Engineer: The target is a bacterial Tetracyclin repressor-like C-terminal domain-containing protein, with the sequence MATVKNTSKKSTTKTKKTTRDAIVSAYMDYVLMTETYPKSVYKFCKEHKFEEQEFYEHFASFKNLETSIWSDFYSLTITLLHKSEDYQQYANREKLLTFYYTFFEMLTANRSYVLMVLSKYEMPLKNLEQLKQLRQDVKEFAKGLISDANEGKKIKALQKNEMVFSEATWVQLLFLMKFWKEDNSPGFEKTDMAIEKSVNTVFDVFDNTPLESIIDLGKFLWQNKPA

The starting minibinder is MSKPERIILAAYELFKRIMFGDDDYTFSDYYKETKKMIKITIDELRNNDGLSPEIRKMLLLALYILVNFKYILASPNDD

Co-folded model of the target and the binder:
Amino acid sequence: MATVKNTSKKSTTKTKKTTRDAIVSAYMDYVLMTETYPKSVYKFCKEHKFEEQEFYEHFASFKNLETSIWSDFYSLTITLLHKSEDYQQYANREKLLTFYYTFFEMLTANRSYVLMVLSKYEMPLKNLEQLKQLRQDVKEFAKGLISDANEGKKIKALQKNEMVFSEATWVQLLFLMKFWKEDNSPGFEKTDMAIEKSVNTVFDVFDNTPLESIIDLGKFLWQNKPA
Amino acid sequence: MSKPERIILAAYELFKRIMFGDDDYTFSDYYKETKKMIKITIDELRNNDGLSPEIRKMLLLALYILVNFKYILASPNDD
Repeated sequence: MATVKNTSKKSTTKTKKTTRDAIVSAYMDYVLMTETYPKSVYKFCKEHKFEEQEFYEHFASFKNLETSIWSDFYSLTITLLHKSEDYQQYANREKLLTFYYTFFEMLTANRSYVLMVLSKYEMPLKNLEQLKQLRQDVKEFAKGLISDANEGKKIKALQKNEMVFSEATWVQLLFLMKFWKEDNSPGFEKTDMAIEKSVNTVFDVFDNTPLESIIDLGKFLWQNKPA
Repeated sequence: MSKPERIILAAYELFKRIMFGDDDYTFSDYYKETKKMIKITIDELRNNDGLSPEIRKMLLLALYILVNFKYILASPNDD
């Protein structure tokens, strides 16, 4: 970045003509400082000096805002990947590894917020609803990784392989998020190991890797399950 | 539909039920189903010498998804 990006994060906590980022920051701060969730858009806006219209210009609801924050994590990850000229030349295995390492670095930078929202509801499956747009984004990313091999082909068997791989990648991200959430190792070193093993296993399956590699992944995950 | 294709379909239907949450099942209920499907899938991979490369790959991907779900669904006291 050649221009002096001056210190906008140092001084931009709230503006009267709200940018989207100010509302997101206020929401994340609210959740962390109060350890609860706002119920009323009107009250939230009054307390943070936003006009309610400014909120609705960007978000239909707090649920939409939460979903959008996950999309922001994804979008920033993609932006960071594409800043590297080397990334564009990586094999698909390295692209997926780099995506996960970068994404989890971003989650770690926001760990307190992420832990709060992932445990928002007592019903664990309900905590995944906020991830619906992230799921679509990750599935499209995963499809992009293998679409080169399927170039120009529109047969059903090929589309099914892309769909299965994209769903497998989404499930892989979900398990990595749980592993990371429960990781007690310094610097989340065990999460880095889980990323590497998981990515290698899914790509080894594409090369007809022996069944034992998948069993070994399962054993590693279980042995490193938090007590 | 062949047996391995039925297994692949069953794994995919279980995946959709877990992800879209359309029934009254708990994580414990899905964990038990996932363990059962893992065993069925492993048995098919080990015992069916006639699997096409495409079907074998789909069974391995299904197994990979199921192993990840087992971890996701596990509570501290699950085996």

Analyst: Every structure and effect discussed here comes from computational prediction, not measurement.

Engineer: In the first trial, does R56W make the binder stick better to the target?

Analyst: No, predicted binding is far worse. The binder's R56, in helix 3, only grazes target N208, T209 and L211, yet with tryptophan the complex has no reliable placement. A rigid ring may suit this spot less than a flexible, charged chain.

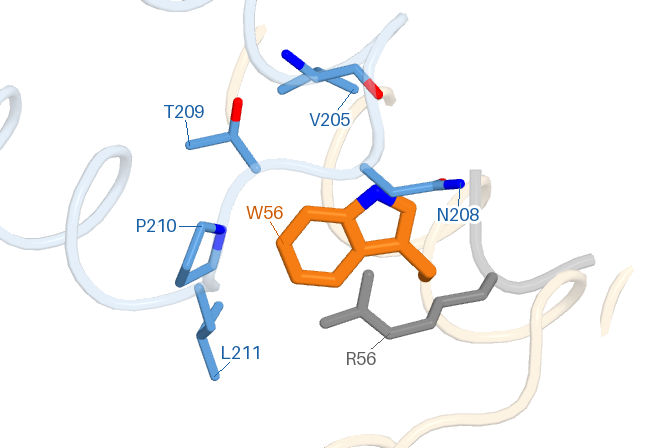
R56W overlaid on the earlier pose near target N208, T209 and L211, with the old side chain gray, the new one orange and target residues blue. Here and below, any dashes link polar atoms that lie close in one sampled model; the text goes by what most predictions agree on, which may be fewer bonds.

Engineer: I need a binder at least as good as the parent sequence. Does Y25M, E54Y, Y71F and D79Y together clear that bar?

Analyst: No, it is predicted to fall far short, with no trustworthy binding arrangement. Binder Y25 and E54 have no lasting target contact, and D79 just brushes target W222. Y71 lies against target F175, K178, F179 and L221, making it a natural suspect, but no single mutation can be blamed.

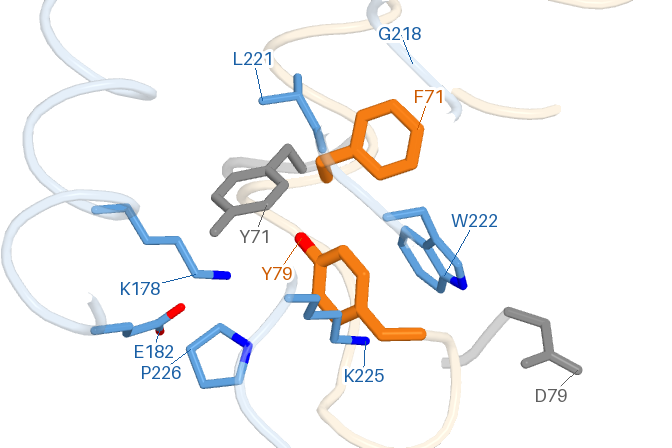
Y71F and D79Y overlaid on the earlier pose near target K178, L221 and W222.

Engineer: What happens to binding with I72M?

Analyst: Predicted binding decreases. In helix 3, the binder's I72 rests on target L174 and F175, and its backbone hydrogen-bonds to K178. Methionine keeps only L174, which suggests that shape matters here as well as hydrophobicity.

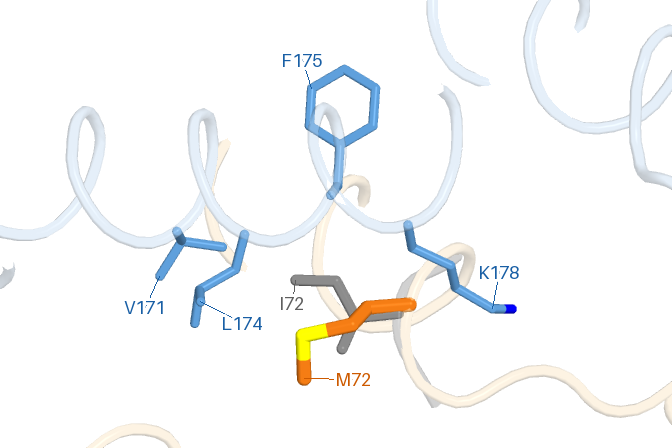
I72M beside target L174, F175 and K178.

Engineer: Does I72S improve binding?

Analyst: No, it makes modelled binding much worse, and the binder's position becomes uncertain. Small, polar serine probably cannot cover target L174 and F175 as isoleucine does.

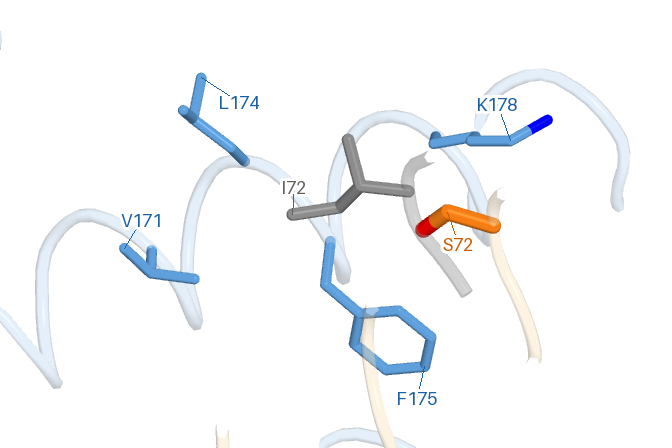
I72S with target V171, L174, F175 and K178.

Engineer: Does N68I hold up against the parent sequence?

Analyst: Yes, it roughly matches it in the prediction. Like asparagine, isoleucine at this helix 3 position touches target V171 and F175. Any hydrophobic benefit may be offset elsewhere: binder M19 leaves target W170, and the backbones of binder Y71 and I72 lose their hydrogen bonds to K178. The mutation is not kept.

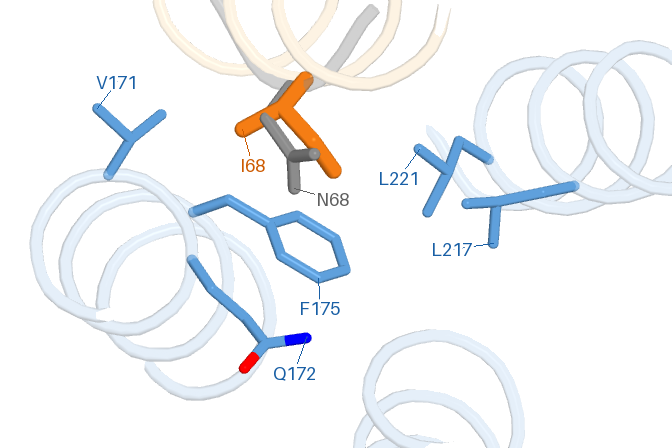
N68I near target V171, Q172 and F175.

Engineer: What does L60N do to binding?

Analyst: Predicted binding stays about level. The binder's L60, in helix 3, sits against target V205, L211 and I214, which asparagine only skims, and binder R46 also loses target L211. That packing seems dispensable, but the parent sequence stays.

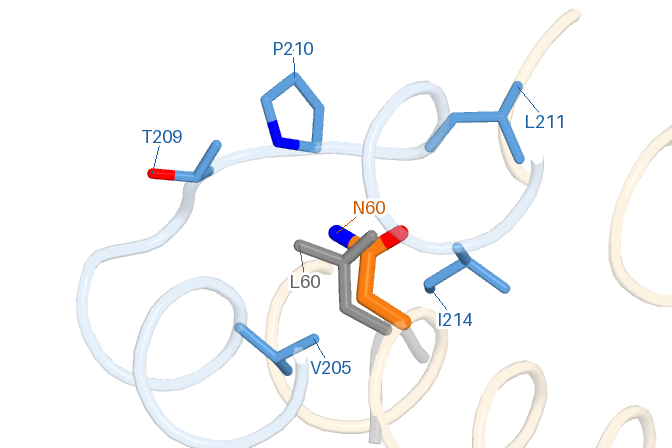
L60N facing target V205, L211 and I214.

Engineer: Do F27M, R56V, Y64V and A74L together make the binder stick better?

Analyst: No, computed binding is worse, and no dependable pose emerges. In the parent sequence, F27 touches target P124 and L125, and A74 meets target K178 and W222. Binder Y64 hydrogen-bonds to target Q172 and the S198 backbone while nestling against T201, V202 and L217. Valine has neither its reach nor its hydroxyl, though the other mutations, including R56V, may contribute.

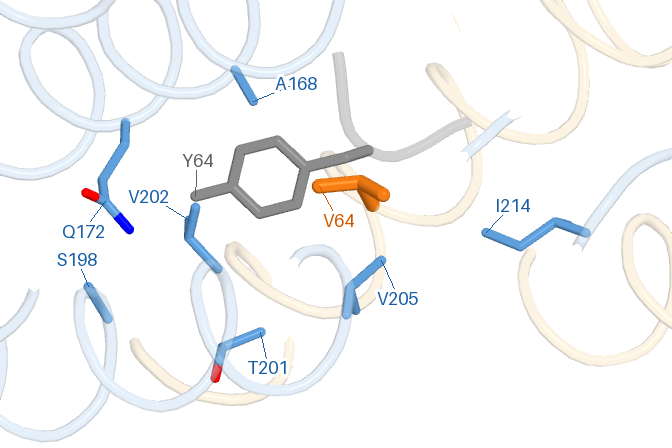
Y64V with target Q172, S198, T201 and V202.

Engineer: Is L61V at least as good as the parent sequence?

Analyst: Yes, it is predicted to surpass it. The binder's L61, in helix 3, contacts target V164, V205 and F206. Valine gives up V164 but keeps the others, and binder Y64 gains target V205. The shorter side chain may let the helix settle more snugly. This variant becomes the parent sequence.

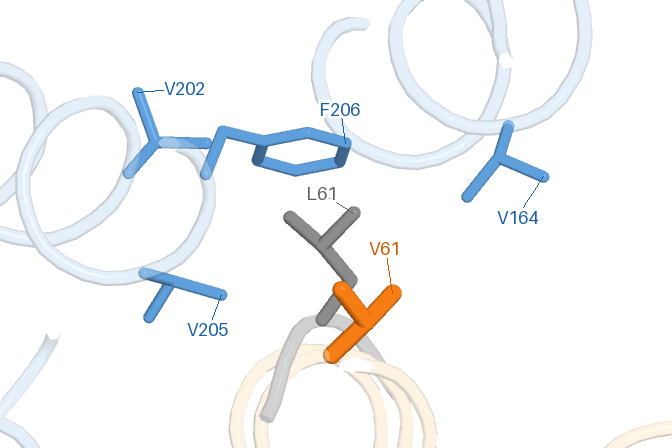
L61V near target V164, V205 and F206.

Engineer: What happens with M19W, L60K, Y64W and D78E?

Analyst: Predicted binding drops sharply. Binder W19 extends from target L174 to L128, L131, R135 and W170, and K60 trades target L211 for a hydrogen bond to the T209 backbone. But W64 loses the hydrogen bond to target Q172, E78 loses the backbone bond to K225, and binder Y71 loses F179 and its bond to K178. The new contacts apparently do not compensate, though the individual effects cannot be separated.

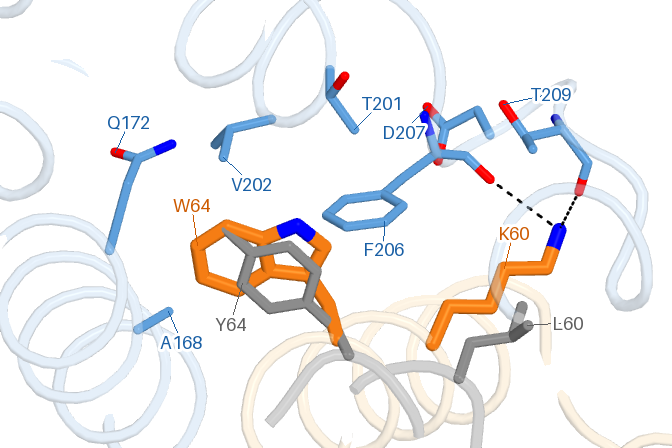
Y64W and L60K with target Q172, T201, V202 and T209.

Engineer: Does F15Y strengthen binding?

Analyst: No, modelled binding stays roughly where it was. In helix 1, the binder's F15 leans on target E167 and V171. Tyrosine preserves that and adds hydrogen bonds to R135 and E167, while binder V61 loses target V205. Such bonds may gain little because they replace bonds to water. The parent sequence is unchanged.

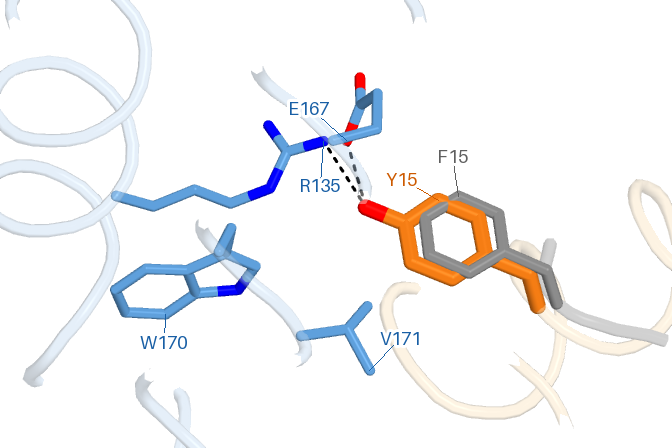
F15Y beside target R135, E167 and V171.

Engineer: Does S75A keep up with the parent sequence?

Analyst: No, it falls short in the prediction. Binder S75, in the loop after helix 3, makes a backbone hydrogen bond to target K225, whereas alanine has no persistent contact. Binder Y71 gains a bond to target E182, but Y64 loses V205. Alanine has the same backbone atoms, so the effect is probably indirect, through the loop's conformation.

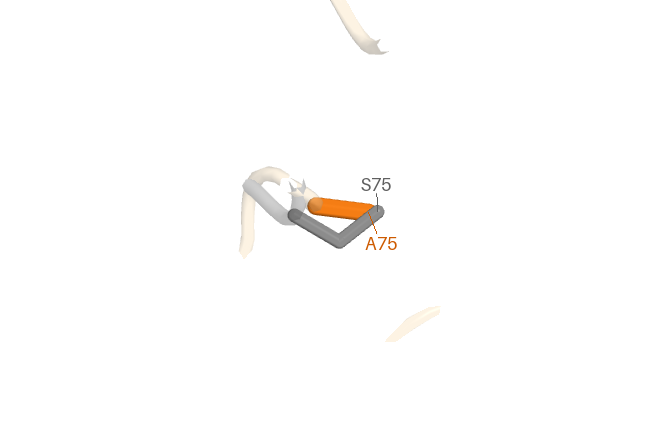
S75A with the old binder overlaid on the new pose and no target residue near enough to draw.

Engineer: What is the effect of I72L?

Analyst: Predicted binding decreases greatly, and the binder has no well-defined placement. Leucine is the same size as isoleucine but branches farther from the backbone. Together with methionine and serine, it suggests that target L174 and F175 favor isoleucine's particular shape.

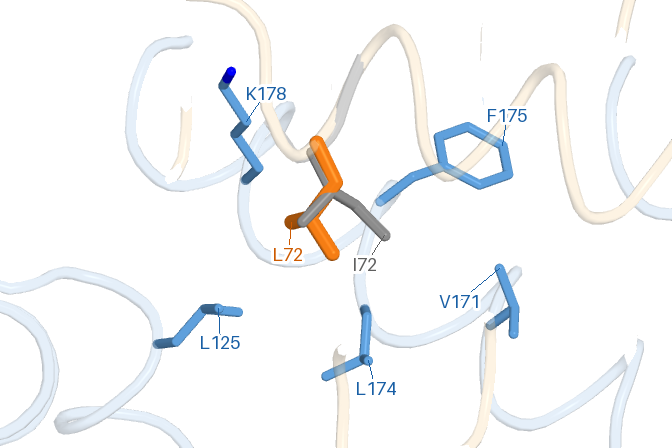
I72L near target L174, F175 and K178.

Engineer: Does F27W help the binder stick?

Analyst: No, it weakens predicted binding. In helix 2, both rings lie on target P124 and L125, so the extra bulk finds no new partner. Binder S75 also loses its backbone bond to target K225, perhaps through a small shift in the pose.

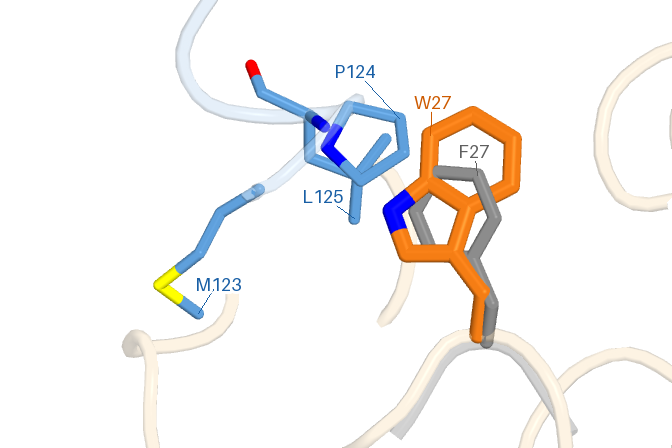
F27W against target M123, P124 and L125.

Engineer: Does N68L reach the level of the parent sequence?

Analyst: Yes, and it is predicted to surpass it by a wide margin. Binder L68 keeps target V171 and F175 and also reaches Q172. A nonpolar side chain suits this largely hydrophobic patch, but isoleucine brought no gain on the starting design, so leucine's shape or greater preference for helices probably matters too. N68L joins L61V in the parent sequence.

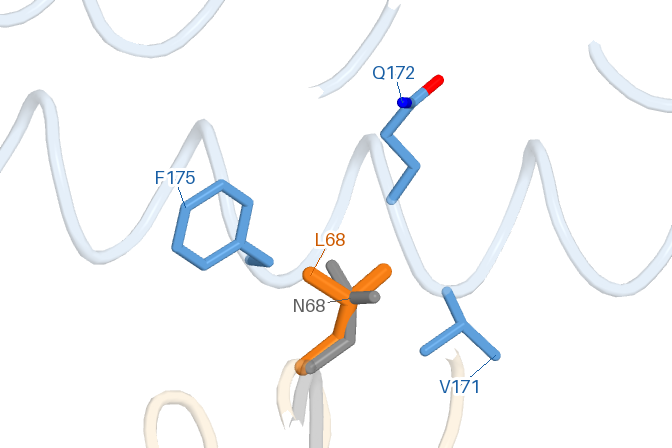
N68L with target V171, Q172 and F175, the old binder overlaid on the new pose.

Engineer: What happens to binding with K57L?

Analyst: Computed binding stays put. In helix 3, binder K57 now touches target N208, while leucine turns to the hydrophobic V205 and F206. Binder R56 gains a hydrogen bond to target N208 and V61 loses V205, so this looks like an even exchange. The parent sequence stays.

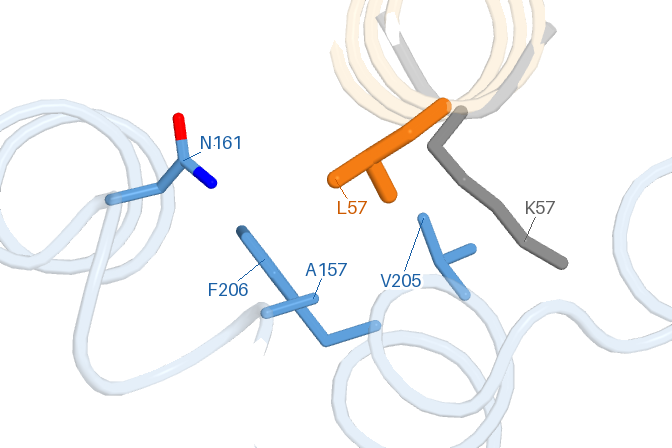
K57L near target V205 and F206, the old binder overlaid on the new pose.

Engineer: Do I8E, M19I, L60D and I72L together improve binding?

Analyst: No, predicted binding is far worse. Binder E8 comes to graze target K160, I19 loses methionine's faint contacts, and D60 puts a charge by the nonpolar target V205 and I214. Binder L72 keeps target L174 but loses F175 and the bond to K178. I72L was very damaging alone on an earlier parent sequence, so it is the likeliest cause, though the others may add to it.

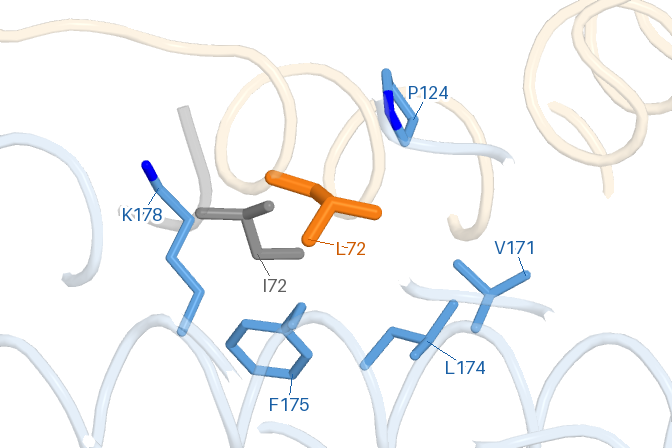
I72L with target V171, L174, F175 and K178.

Engineer: Does the combination of F15Y, F27N, S52T and K57L clear the bar set by the parent sequence?

Analyst: Yes, it exceeds it in the prediction, and all of its mutations are kept. Binder Y15 hydrogen-bonds to target E167, L57 lies on V205 and F206, and R56 gains its bond to N208. Binder N27 keeps target M123 but gives up P124 and L125, V61 loses V205, and loop position 52 stays clear of the target. F15Y and K57L were each neutral alone, and the others were never tried singly, so the contacts do not reveal the source of the gain.

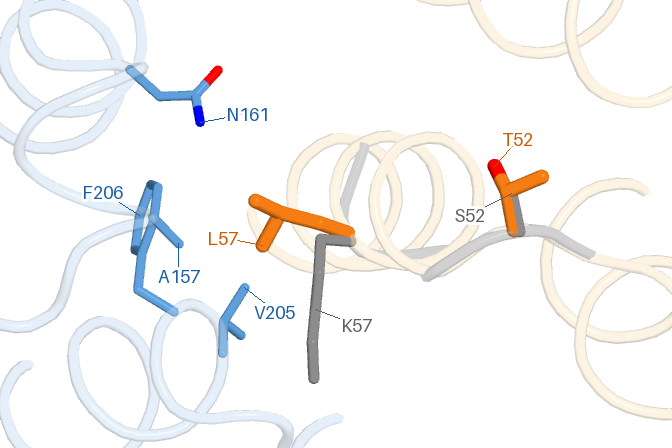
K57L and S52T with target V205 and F206, the old binder overlaid on the new pose.

Engineer: Which design is best overall?

Analyst: That one, carrying F15Y, F27N, S52T, K57L, L61V and N68L. It has a confidently modelled interface and is predicted to bind far better than the start. Its sequence is MSKPERIILAAYELYKRIMFGDDDYTNSDYYKETKKMIKITIDELRNNDGLTPEIRLMLLVALYILVLFKYILASPNDD

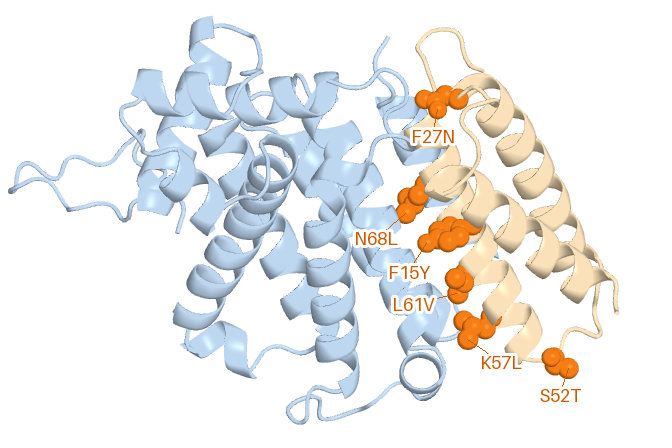
The final complex, with the target pale blue, the binder pale orange and side chains that differ from the start as orange spheres.

Engineer: What does this target want from a binder?

Analyst: The predictions favor a closely fitted, mostly hydrophobic face on helix 3. That means leucine at binder position 68 against target V171, Q172 and F175, isoleucine at 72 against L174 and F175, and the compact valine at 61 beside F206. Binder Y64 supplies both packing and hydrogen bonds to target Q172 and S198, while Y71 covers F175, F179 and L221. Both tyrosines look worth keeping, although they were only changed alongside other residues.

The predictions also favor preserving the binder's backbone bonds to target K178 and K225, including serine at 75. There is more freedom at binder positions 15, 57 and 60, which tolerate tyrosine, leucine and asparagine respectively. They argue against tryptophan at 27 or 56 and against replacing I72, even with another hydrophobic residue.